The target was proteasome chaperone 3 from Zygosaccharomyces.

Target sequence: MYHKEFTVGFPEEVLPRAELELHSVHFNNKILLQVRCNGEMDATYEVLPRGLEPLQRPLAGFSVDDDEFSGDHMSDWQVICRLGDSNDAQLPVVCTQIGELYRRVIIPSNVDGLYQNDEIQSRGLVITMSSKMWKDNEKNFEKLIFVLGSIKQMYNS

Starting minibinder sequence: DVEEEIEKIVKKIVGDNEEVKKFALRLIDIFRDDDDDDDDDEEEVVILARTFVRTYLIFEQLKKKQ

Folding the sequences together gives this model.
């Protein structure tokens, strides 16, 4: 069983007095990721690749020009709220970015030895995370950058 | 030139916005492999940059709703 842990403080200018605690466990068919902030997690999302039909599902209720979506990766992911506020609009976007980091960087690096070839690698993610760290809508894009960089660094340690 | 392509994408979607350009470059650096595959990266960098700018716009729209 492959697993990683990483703990780091947020920069004071991004989220004051906050500690990010990451933990991942890799299985043959799934990767579990915990994103704790100050020891707390309260939401769970399942993040699944859509396979060969990236056009079918833009983010519901968030109608940005469909022509602009034809050239990005957001429609590649199905995000299902398993626990928490299913009406939250931010956490699904966070989850798609984490999914893209795994698809593009983590899984191809084969850190756990389970990536056998380039044909079909479709392990989904189960992400449990703090919803509270995103609530104040302050600097959430900077928080996202820091979380993504921290996940990458967890696998480089 | 990756920086020139990112600048074009940012300008097309949000106009001349140096902060969004800076954020897009930081995110792309996170997503880049440390390998030397220069030629393959340009197309994928463009798609990644669009994704990141779209993410930024979504976050900004959500701030305005609150």
């Amino acid at each position: 069983m492959y697993h990683k842990e990483f703990t780091v403080g947020f920069p004071e200018e991004v989220l004051p007095r906050a500690e990010l605690e990451l933990h991942s466990v890799h299985f043959n068919n799934k990767i579990l990721l915990q994103v704790r902030c100050n020891g707390e997690m309260d939401a769970t999302y399942e993040v699944l690749p859509r396979g060969l039909e990236p056009l079918q599902r833009p983010l519901a209720g968030f109608s940005v020009d469909d022509d602009e979506f034809s050239g990005d990766h957001m429609s590649d992911w199905q995000v299902i709220c398993r626990l928490g506020d299913s009406n939250d609009a931010q956490l699904p976007v966070v989850c798609t970015q984490i999914g893209e980091l795994y698809r593009r960087v983590i899984i191809p690096s084969n850190v756990d030895g389970l990536y056998q070839n380039d044909e079909i690698q479709s392990r989904g993610l189960v992400i449990t995370m703090s919803s509270k760290m995103w609530k104040d809508n302050e600097k959430n894009f900077e928080k996202l950058i820091f979380v993504l960089g921290s996940i990458k660094q967890m696998y480089n340690s | 030139d990756v920086e020139e392509e990112i600048e074009k994408i940012v300008k097309k979607i949000v106009g001349d916005n140096e902060e969004v350009k800076k954020f897009a470059l930081r995110l792309i650096d996170i997503f880049r492999d440390d390998d030397d595959d220069d030629d393959d990266d340009e197309e994928e960098v463009v798609i990644l940059a669009r994704t990141f700018v779209r993410t930024y716009l979504i976050f900004e729209q959500l701030k305005k709703k609150q």

All structures and effects on binding described here were computed from predictions of the interface, and none was measured.

The first mutant combined Arg54Leu, Thr55Glu and Leu62Phe in binder helix 3. Arg54 had rested against target Val64, Glu68, Phe69 and Met74, and Leu62 against target Ala89 and Gln90. Thr55 had touched target Val93 and Phe141 and hydrogen-bonded to Gln97. Carrying these replacements, the modelled complex appeared far less stable than the starting design, which remained the baseline. The binder could not be placed reliably. A carboxylate beside nonpolar target residues may have been costly, although no replacement was tested separately.

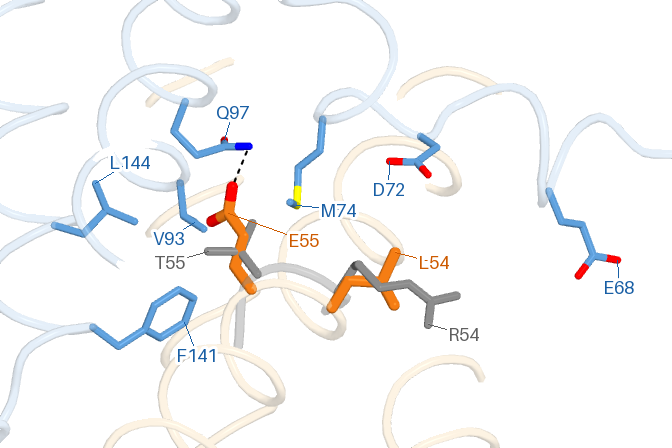
Thr55Glu and Arg54Leu, with old side chains in gray, new ones in orange and target residues, including Glu68, Val93, Gln97 and Phe141, in blue. Only one of the repeated predictions is pictured each time, with dashes for its possible hydrogen bonds; the text goes by what most predictions agree on, which may be fewer bonds.

Phe52Leu removed a helix 3 aromatic ring that lay against target Gln97. Next to the baseline, this mutant was predicted to bind worse and was dropped. No dependable bound structure emerged, so contacts could not explain the loss.

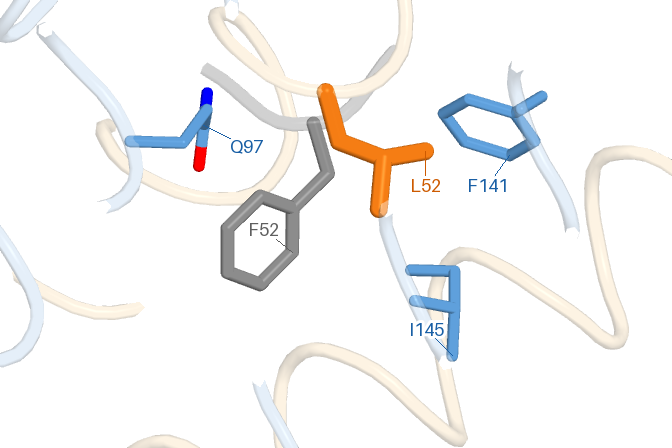
Phe52Leu with target Gln97, Phe141 and Ile145.

Ile47Tyr and Leu62Ile were paired in helix 3, where Ile47 had contacted target Asp72 and His73, and Leu62 target Ala89 and Gln90. With both in place, the binder was expected to bind about as before, and the baseline stood. Tyr47 met target His73 and Arg104 and hydrogen-bonded to Asp76, Glu100 and Arg103, while Ile62 kept the leucine's partners. Hydrogen bonds lost elsewhere, to target His73 and Lys152, may have offset the gains.

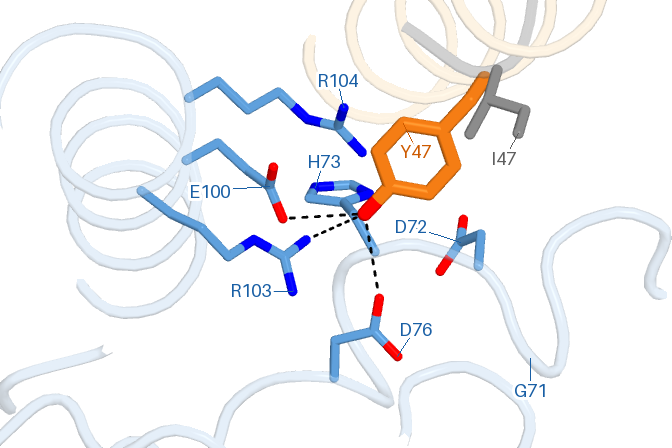
Ile47Tyr among target His73, Asp76, Glu100, Arg103 and Arg104.

The next mutant joined Leu27Met in helix 2 with Leu48Phe and Phe52Leu in helix 3. On the target, Leu27 had touched Phe141 and Ile145, Leu48 had touched Arg104, and Phe52 had touched Gln97. Predicted affinity was roughly maintained, and the set was not kept. Met27 retained only target Ile145, Phe48 spread across target Glu100, Leu101, Arg104 and Val105, and Leu52 reached target Gln97, Phe141 and Ile145. This repacking perhaps compensated for the cost of Phe52Leu alone.

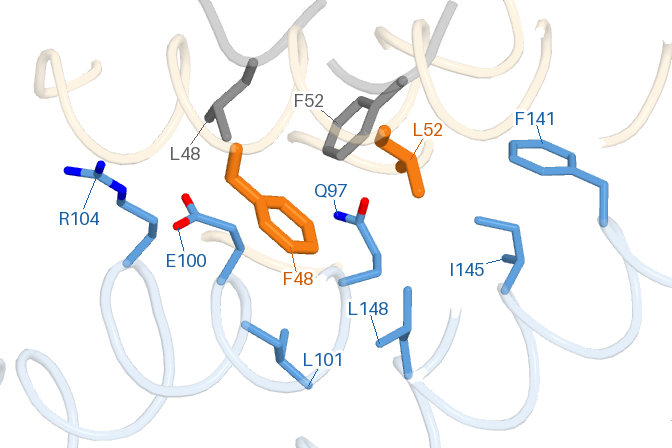
Leu48Phe and Phe52Leu with target Gln97, Leu101, Arg104 and Phe141.

Phe23Leu in helix 2 was tested with Leu62Ile. Phe23 had covered target Phe141, Glu142 and Ile145, while Leu62 adjoined target Ala89 and Gln90. With this pair, the computed complex appeared more stable, and the mutant became the baseline. Both new side chains kept the same partners, and binder Lys63 gained a salt bridge to target Glu138. Leucine may have fitted the patch more comfortably than a rigid ring, but neither replacement could be credited alone.

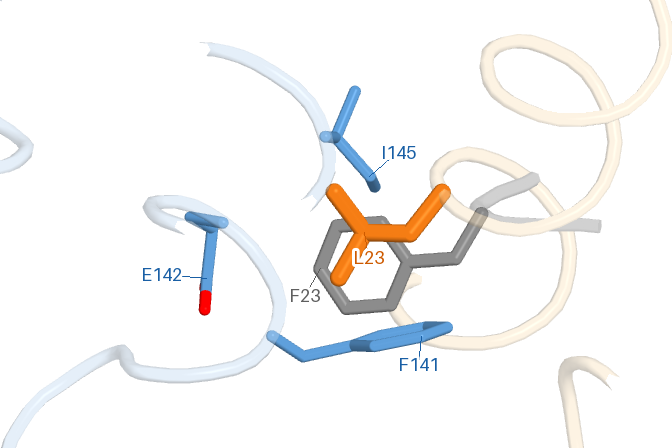
Phe23Leu beside target Phe141, Glu142 and Ile145.

Ile13Met, Ile47Tyr and Thr51Ser followed. Ile13, in helix 1, had no lasting target contact. In helix 3, Ile47 lay along target Gly71, Asp72 and His73, and Thr51 touched target Met74 and hydrogen-bonded to the His73 backbone. Compared with the baseline, the mutant was predicted to bind better, and all three replacements were carried forward. Met13 still lacked steady contact. Tyr47 added packing against target Glu100 and Arg104 and hydrogen bonds to Asp76, Glu100, Arg103 and the His73 backbone. Ser51 touched target His73 and bonded through its own backbone to target Gln97. A tyrosine hydroxyl, both donor and acceptor, suits such mixed charges, but the earlier neutral result with Tyr47 suggested that any benefit depended on the accompanying residues.

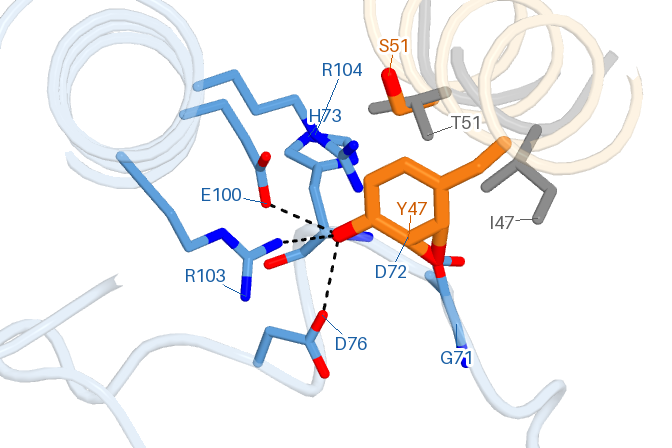
Ile47Tyr and Thr51Ser with target His73, Asp76, Glu100 and Arg103.

Leu23Val shortened the helix 2 side chain facing target Phe141, Glu142 and Ile145. Once it carried valine, the binder was predicted to bind more loosely, so leucine stayed. Val23 no longer reached target Glu142, and binder Phe31 and Gln66 lost contacts with target Leu148 and Asn137, respectively. Valine's shorter reach or lower helix propensity could have been responsible.

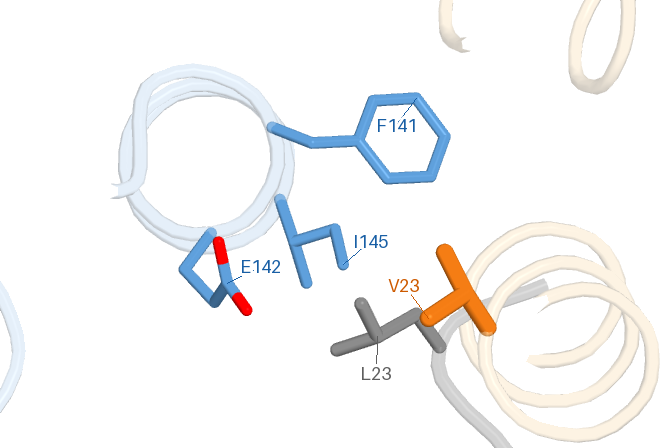
Leu23Val facing target Phe141, Glu142 and Ile145.

Ile30Val trimmed a helix 2 residue that sat against target Ile145, Leu148, Gly149 and Lys152, with its backbone hydrogen-bonded to that lysine. Computed affinity was essentially maintained, and the baseline was unchanged. Val30 gave up packing with target Ile145 and Lys152 but preserved the other contacts and the backbone bond, which apparently sufficed.

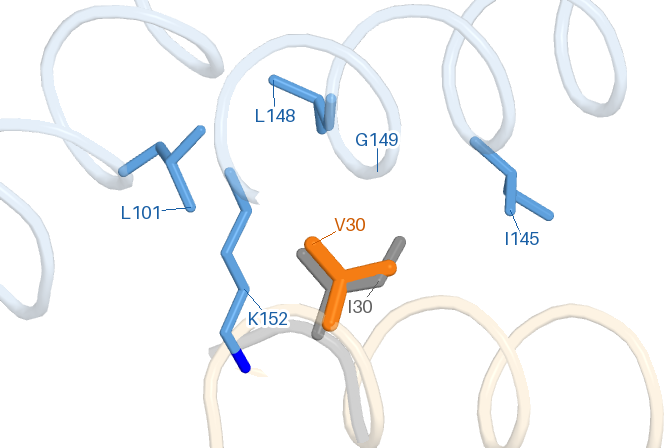
Ile30Val with target Ile145, Leu148, Gly149 and Lys152.

Leu27Ala reduced to a methyl group the helix 2 side chain touching target Phe141 and Ile145. Carrying alanine, the modelled complex appeared more stable than the baseline and replaced it. Ala27 touched only target Ile145, but binder Phe52 now reached target Phe141 and Leu148. Removing bulk probably let that ring settle against the hydrophobic surface.

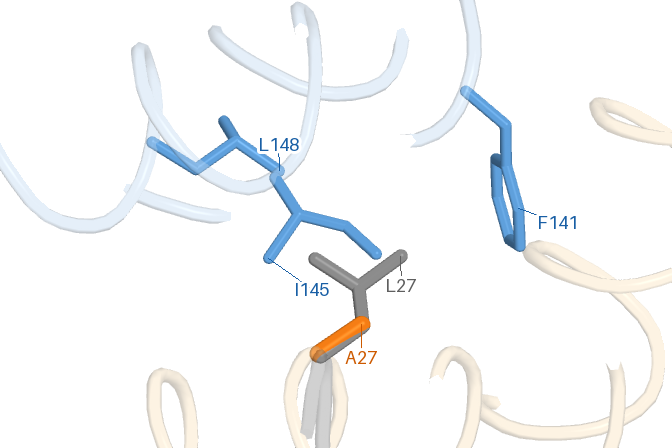
Leu27Ala near target Phe141, Ile145 and Leu148.

Lys63Gln altered a residue late in helix 3 that touched target Asn137 and formed a salt bridge with Glu138. Relative to the baseline, the mutant was computed to bind worse and was discarded. Gln63 stayed against target Asn137 and hydrogen-bonded to its backbone, but the salt bridge was gone. A neutral amide probably could not substitute for positive charge near the acidic residue.

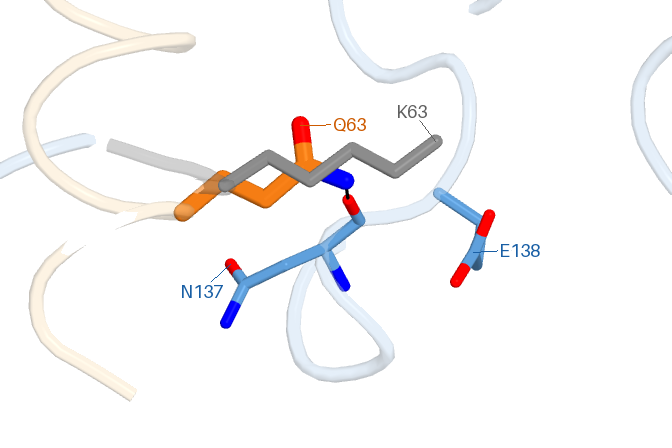
Lys63Gln beside target Asn137 and Glu138.

Ile30Val was then combined with Phe52Leu and Leu57Met. Ile30 had contacted target Ile145, Leu148, Gly149 and Lys152, and Phe52 target Gln97, Phe141 and Leu148, whereas Leu57 in helix 3 had no persistent target partner. With all three introduced, the binder was expected to bind much as before, and none was retained. Val30 lost target Ile145, Leu52 only grazed target Gln97 and Phe141, and Met57 made no steady contact. Binder Phe31 regained target Leu148, possibly making up for the thinner packing.

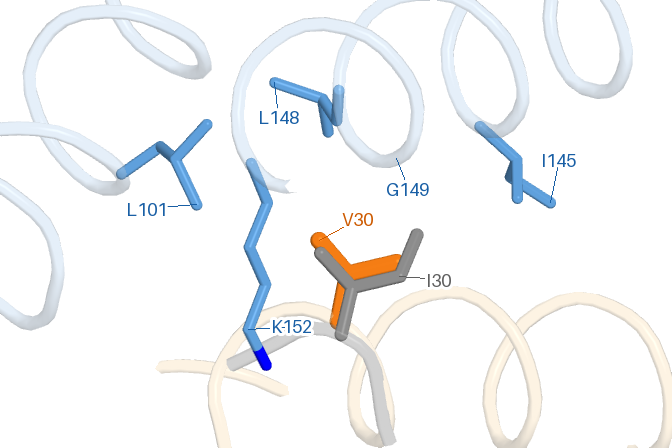
Ile30Val in the triple mutant, with target Leu101, Ile145, Leu148 and Lys152.

Ile30Val was also tested alone on this baseline, where isoleucine touched the same target residues. Predicted affinity again held about level, and Ile30 remained. Val30 kept target Leu148, Gly149 and Lys152 along with the backbone hydrogen bond, suggesting that its reach to target Ile145 was dispensable.

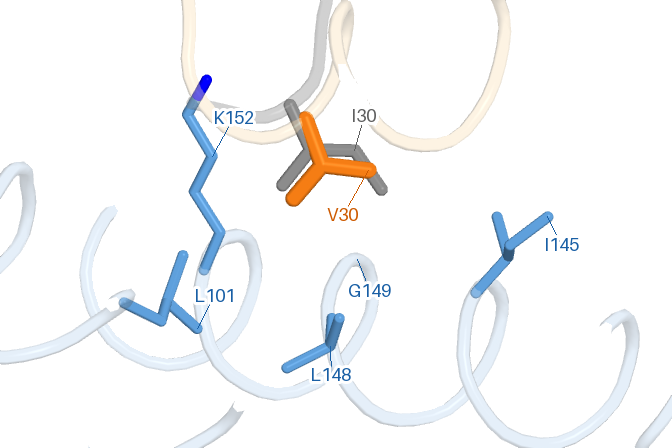
Ile30Val alone, with target Ile145, Leu148, Gly149 and Lys152.

Leu23Met placed a longer, unbranched side chain where leucine met target Phe141, Glu142 and Ile145. The modelled complex appeared about as stable as the baseline, which was kept. Met23 preserved those contacts, although binder Ala27 lost target Ile145. Unlike valine, methionine seemed long enough to span the patch.

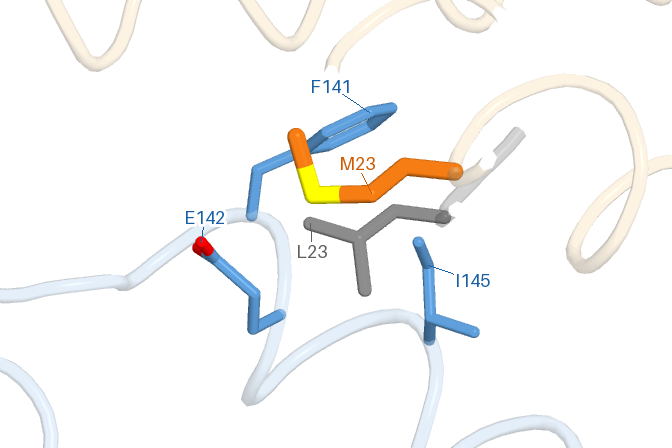
Leu23Met against target Phe141, Glu142 and Ile145.

Another mutant carried Phe31Lys in helix 2 with Tyr56Met and Phe59Tyr in helix 3. Phe31 had lain against target Glu100, Leu101, Arg104 and Val105, Tyr56 against target Phe141, and Phe59 against target Gln90, Asn140, Phe141 and Leu144. Next to the baseline, it was predicted to bind far worse and was rejected. No trustworthy binding arrangement was found. Losing two rings while bringing a charge and a hydroxyl to partly nonpolar sites plausibly disrupted packing, though the individual effects were unresolved.

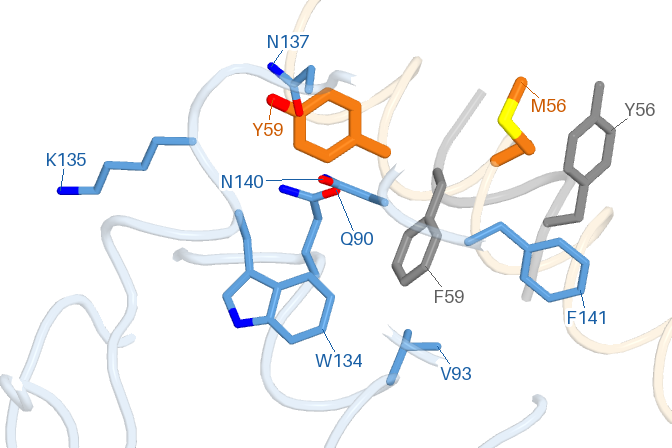
Phe59Tyr and Tyr56Met laid onto the earlier design's pose, with target Gln90, Val93, Asn140 and Phe141.

Phe52Gln put a polar amide in place of the ring contacting target Gln97, Phe141 and Leu148. With glutamine, the binder was expected to bind about as before, and Phe52 was retained. Gln52 hydrogen-bonded to target Gln97, while binder Phe31 picked up target Leu148. These gains may have balanced the lost aromatic packing.

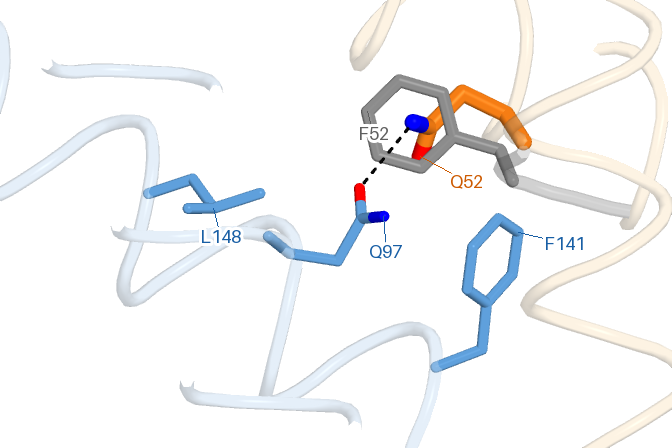
Phe52Gln with target Gln97, Phe141 and Leu148.

Asp29Arg in helix 2 accompanied Thr55Ser and Lys63Arg in helix 3. Asp29 had only brushed target Lys152. Thr55 had touched target Val93 and Phe141 and hydrogen-bonded to Gln97, and Lys63 had touched target Asn137 and paired with Glu138. The mutant's predicted affinity increased, making it the baseline. Arg29 remained marginal, Ser55 kept only the hydrogen bond, and Arg63 rested on target Asn137, still positively charged but without the salt bridge. Binder Phe59 gained target Val93, perhaps using room left by serine, but the contacts did not establish which replacement helped.

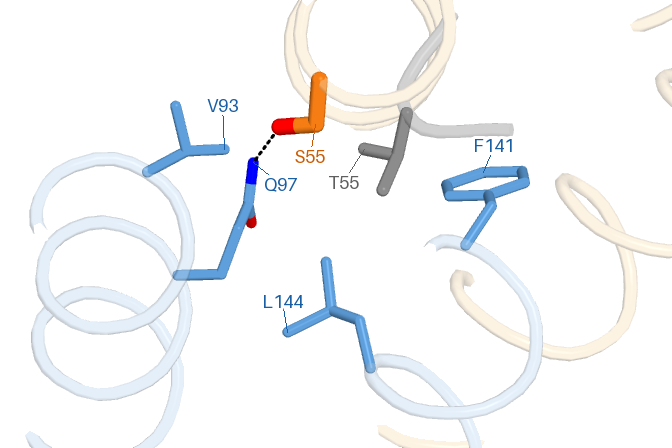
Thr55Ser near target Val93, Gln97, Phe141 and Leu144.

Glu4Lys, Arg26Gln and Phe52Leu changed one residue in each helix. Glu4 had no stable target contact, Arg26 leaned on target Ile145, and Phe52 on target Gln97, Phe141 and Leu148. Carrying these replacements, the computed complex appeared about as stable as the baseline, which stayed in place. Lys4 remained unengaged, Gln26 kept target Ile145, and Leu52 kept only target Phe141. Binder Phe31 again took up target Leu148, possibly cushioning the loss of the ring.

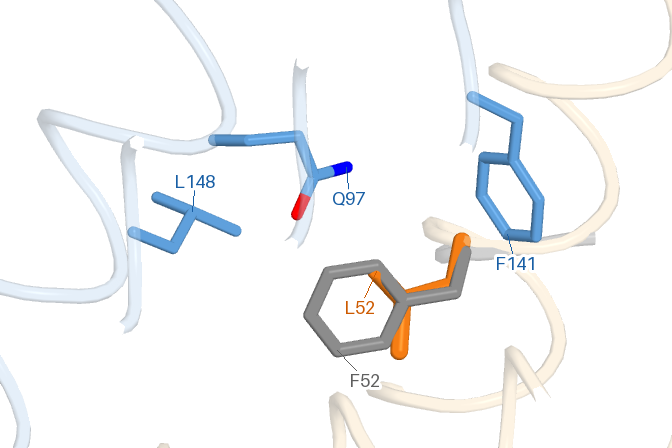
Phe52Leu beside target Gln97, Phe141 and Leu148.

Glu5Ile replaced an acidic helix 1 residue that had no regular contact with the target. Predicted affinity was broadly maintained, and the replacement was not adopted. Ile5 made no steady contact either, probably because the position lay outside the interface.

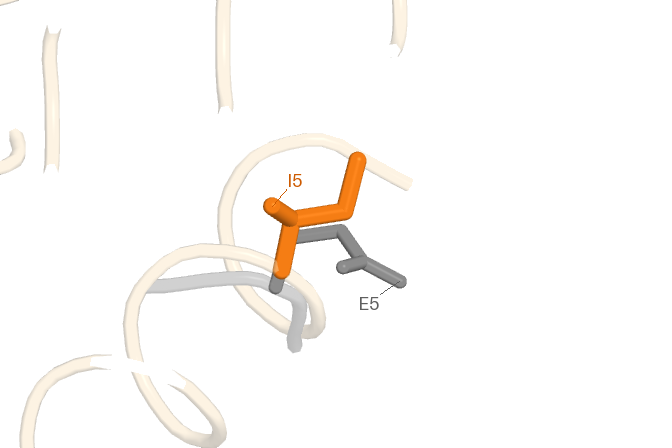
Glu5Ile, with no target residue near enough to be drawn.

The best design overall was the baseline established by Asp29Arg, Thr55Ser and Lys63Arg, which also carried Ile13Met, Phe23Leu, Leu27Ala, Ile47Tyr, Thr51Ser and Leu62Ile. It was predicted to bind far better than the starting design, and its interface was modelled with confidence.

Final sequence: DVEEEIEKIVKKMVGDNEEVKKLALRAIRIFRDDDDDDDDDEEEVVYLARSFVRSYLIFEQIRKKQ

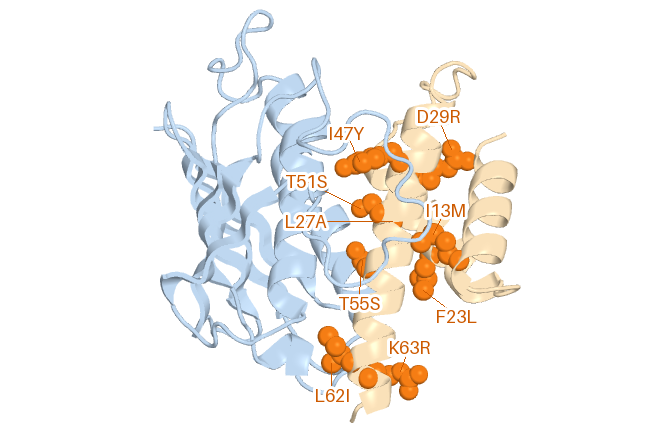
The whole final complex, with the target in pale blue, the binder in pale orange and side chains that differ from the start as orange spheres.

Taken together, the predictions favored a binder whose helices 2 and 3 covered the hydrophobic surface around target Phe141, Ile145 and Leu148 without crowding it. On helix 2, this meant leucine or methionine at position 23, alanine at 27, and isoleucine or valine at 30, with a backbone hydrogen bond to target Lys152. Binder Phe31 supplied aromatic packing near target Leu101, as did binder Tyr56 and Phe59 around target Phe141, although these were only tested together. Position 52 was more permissive: phenylalanine and glutamine both served, while leucine was unfavorable alone in the starting design and tolerated in combinations.

At the polar sites, the favored designs presented Tyr47 to target Glu100, Arg103 and Arg104, serines at 51 and 55 to target Gln97, and a positive side chain at 63 near target Asn137 and Glu138. The tyrosine and serines were supported only as parts of combinations. The predictions argued against valine at 23, glutamine at 63, and above all the combinations that included lysine at 31 or glutamate at 55, where a charge would face nonpolar target side chains.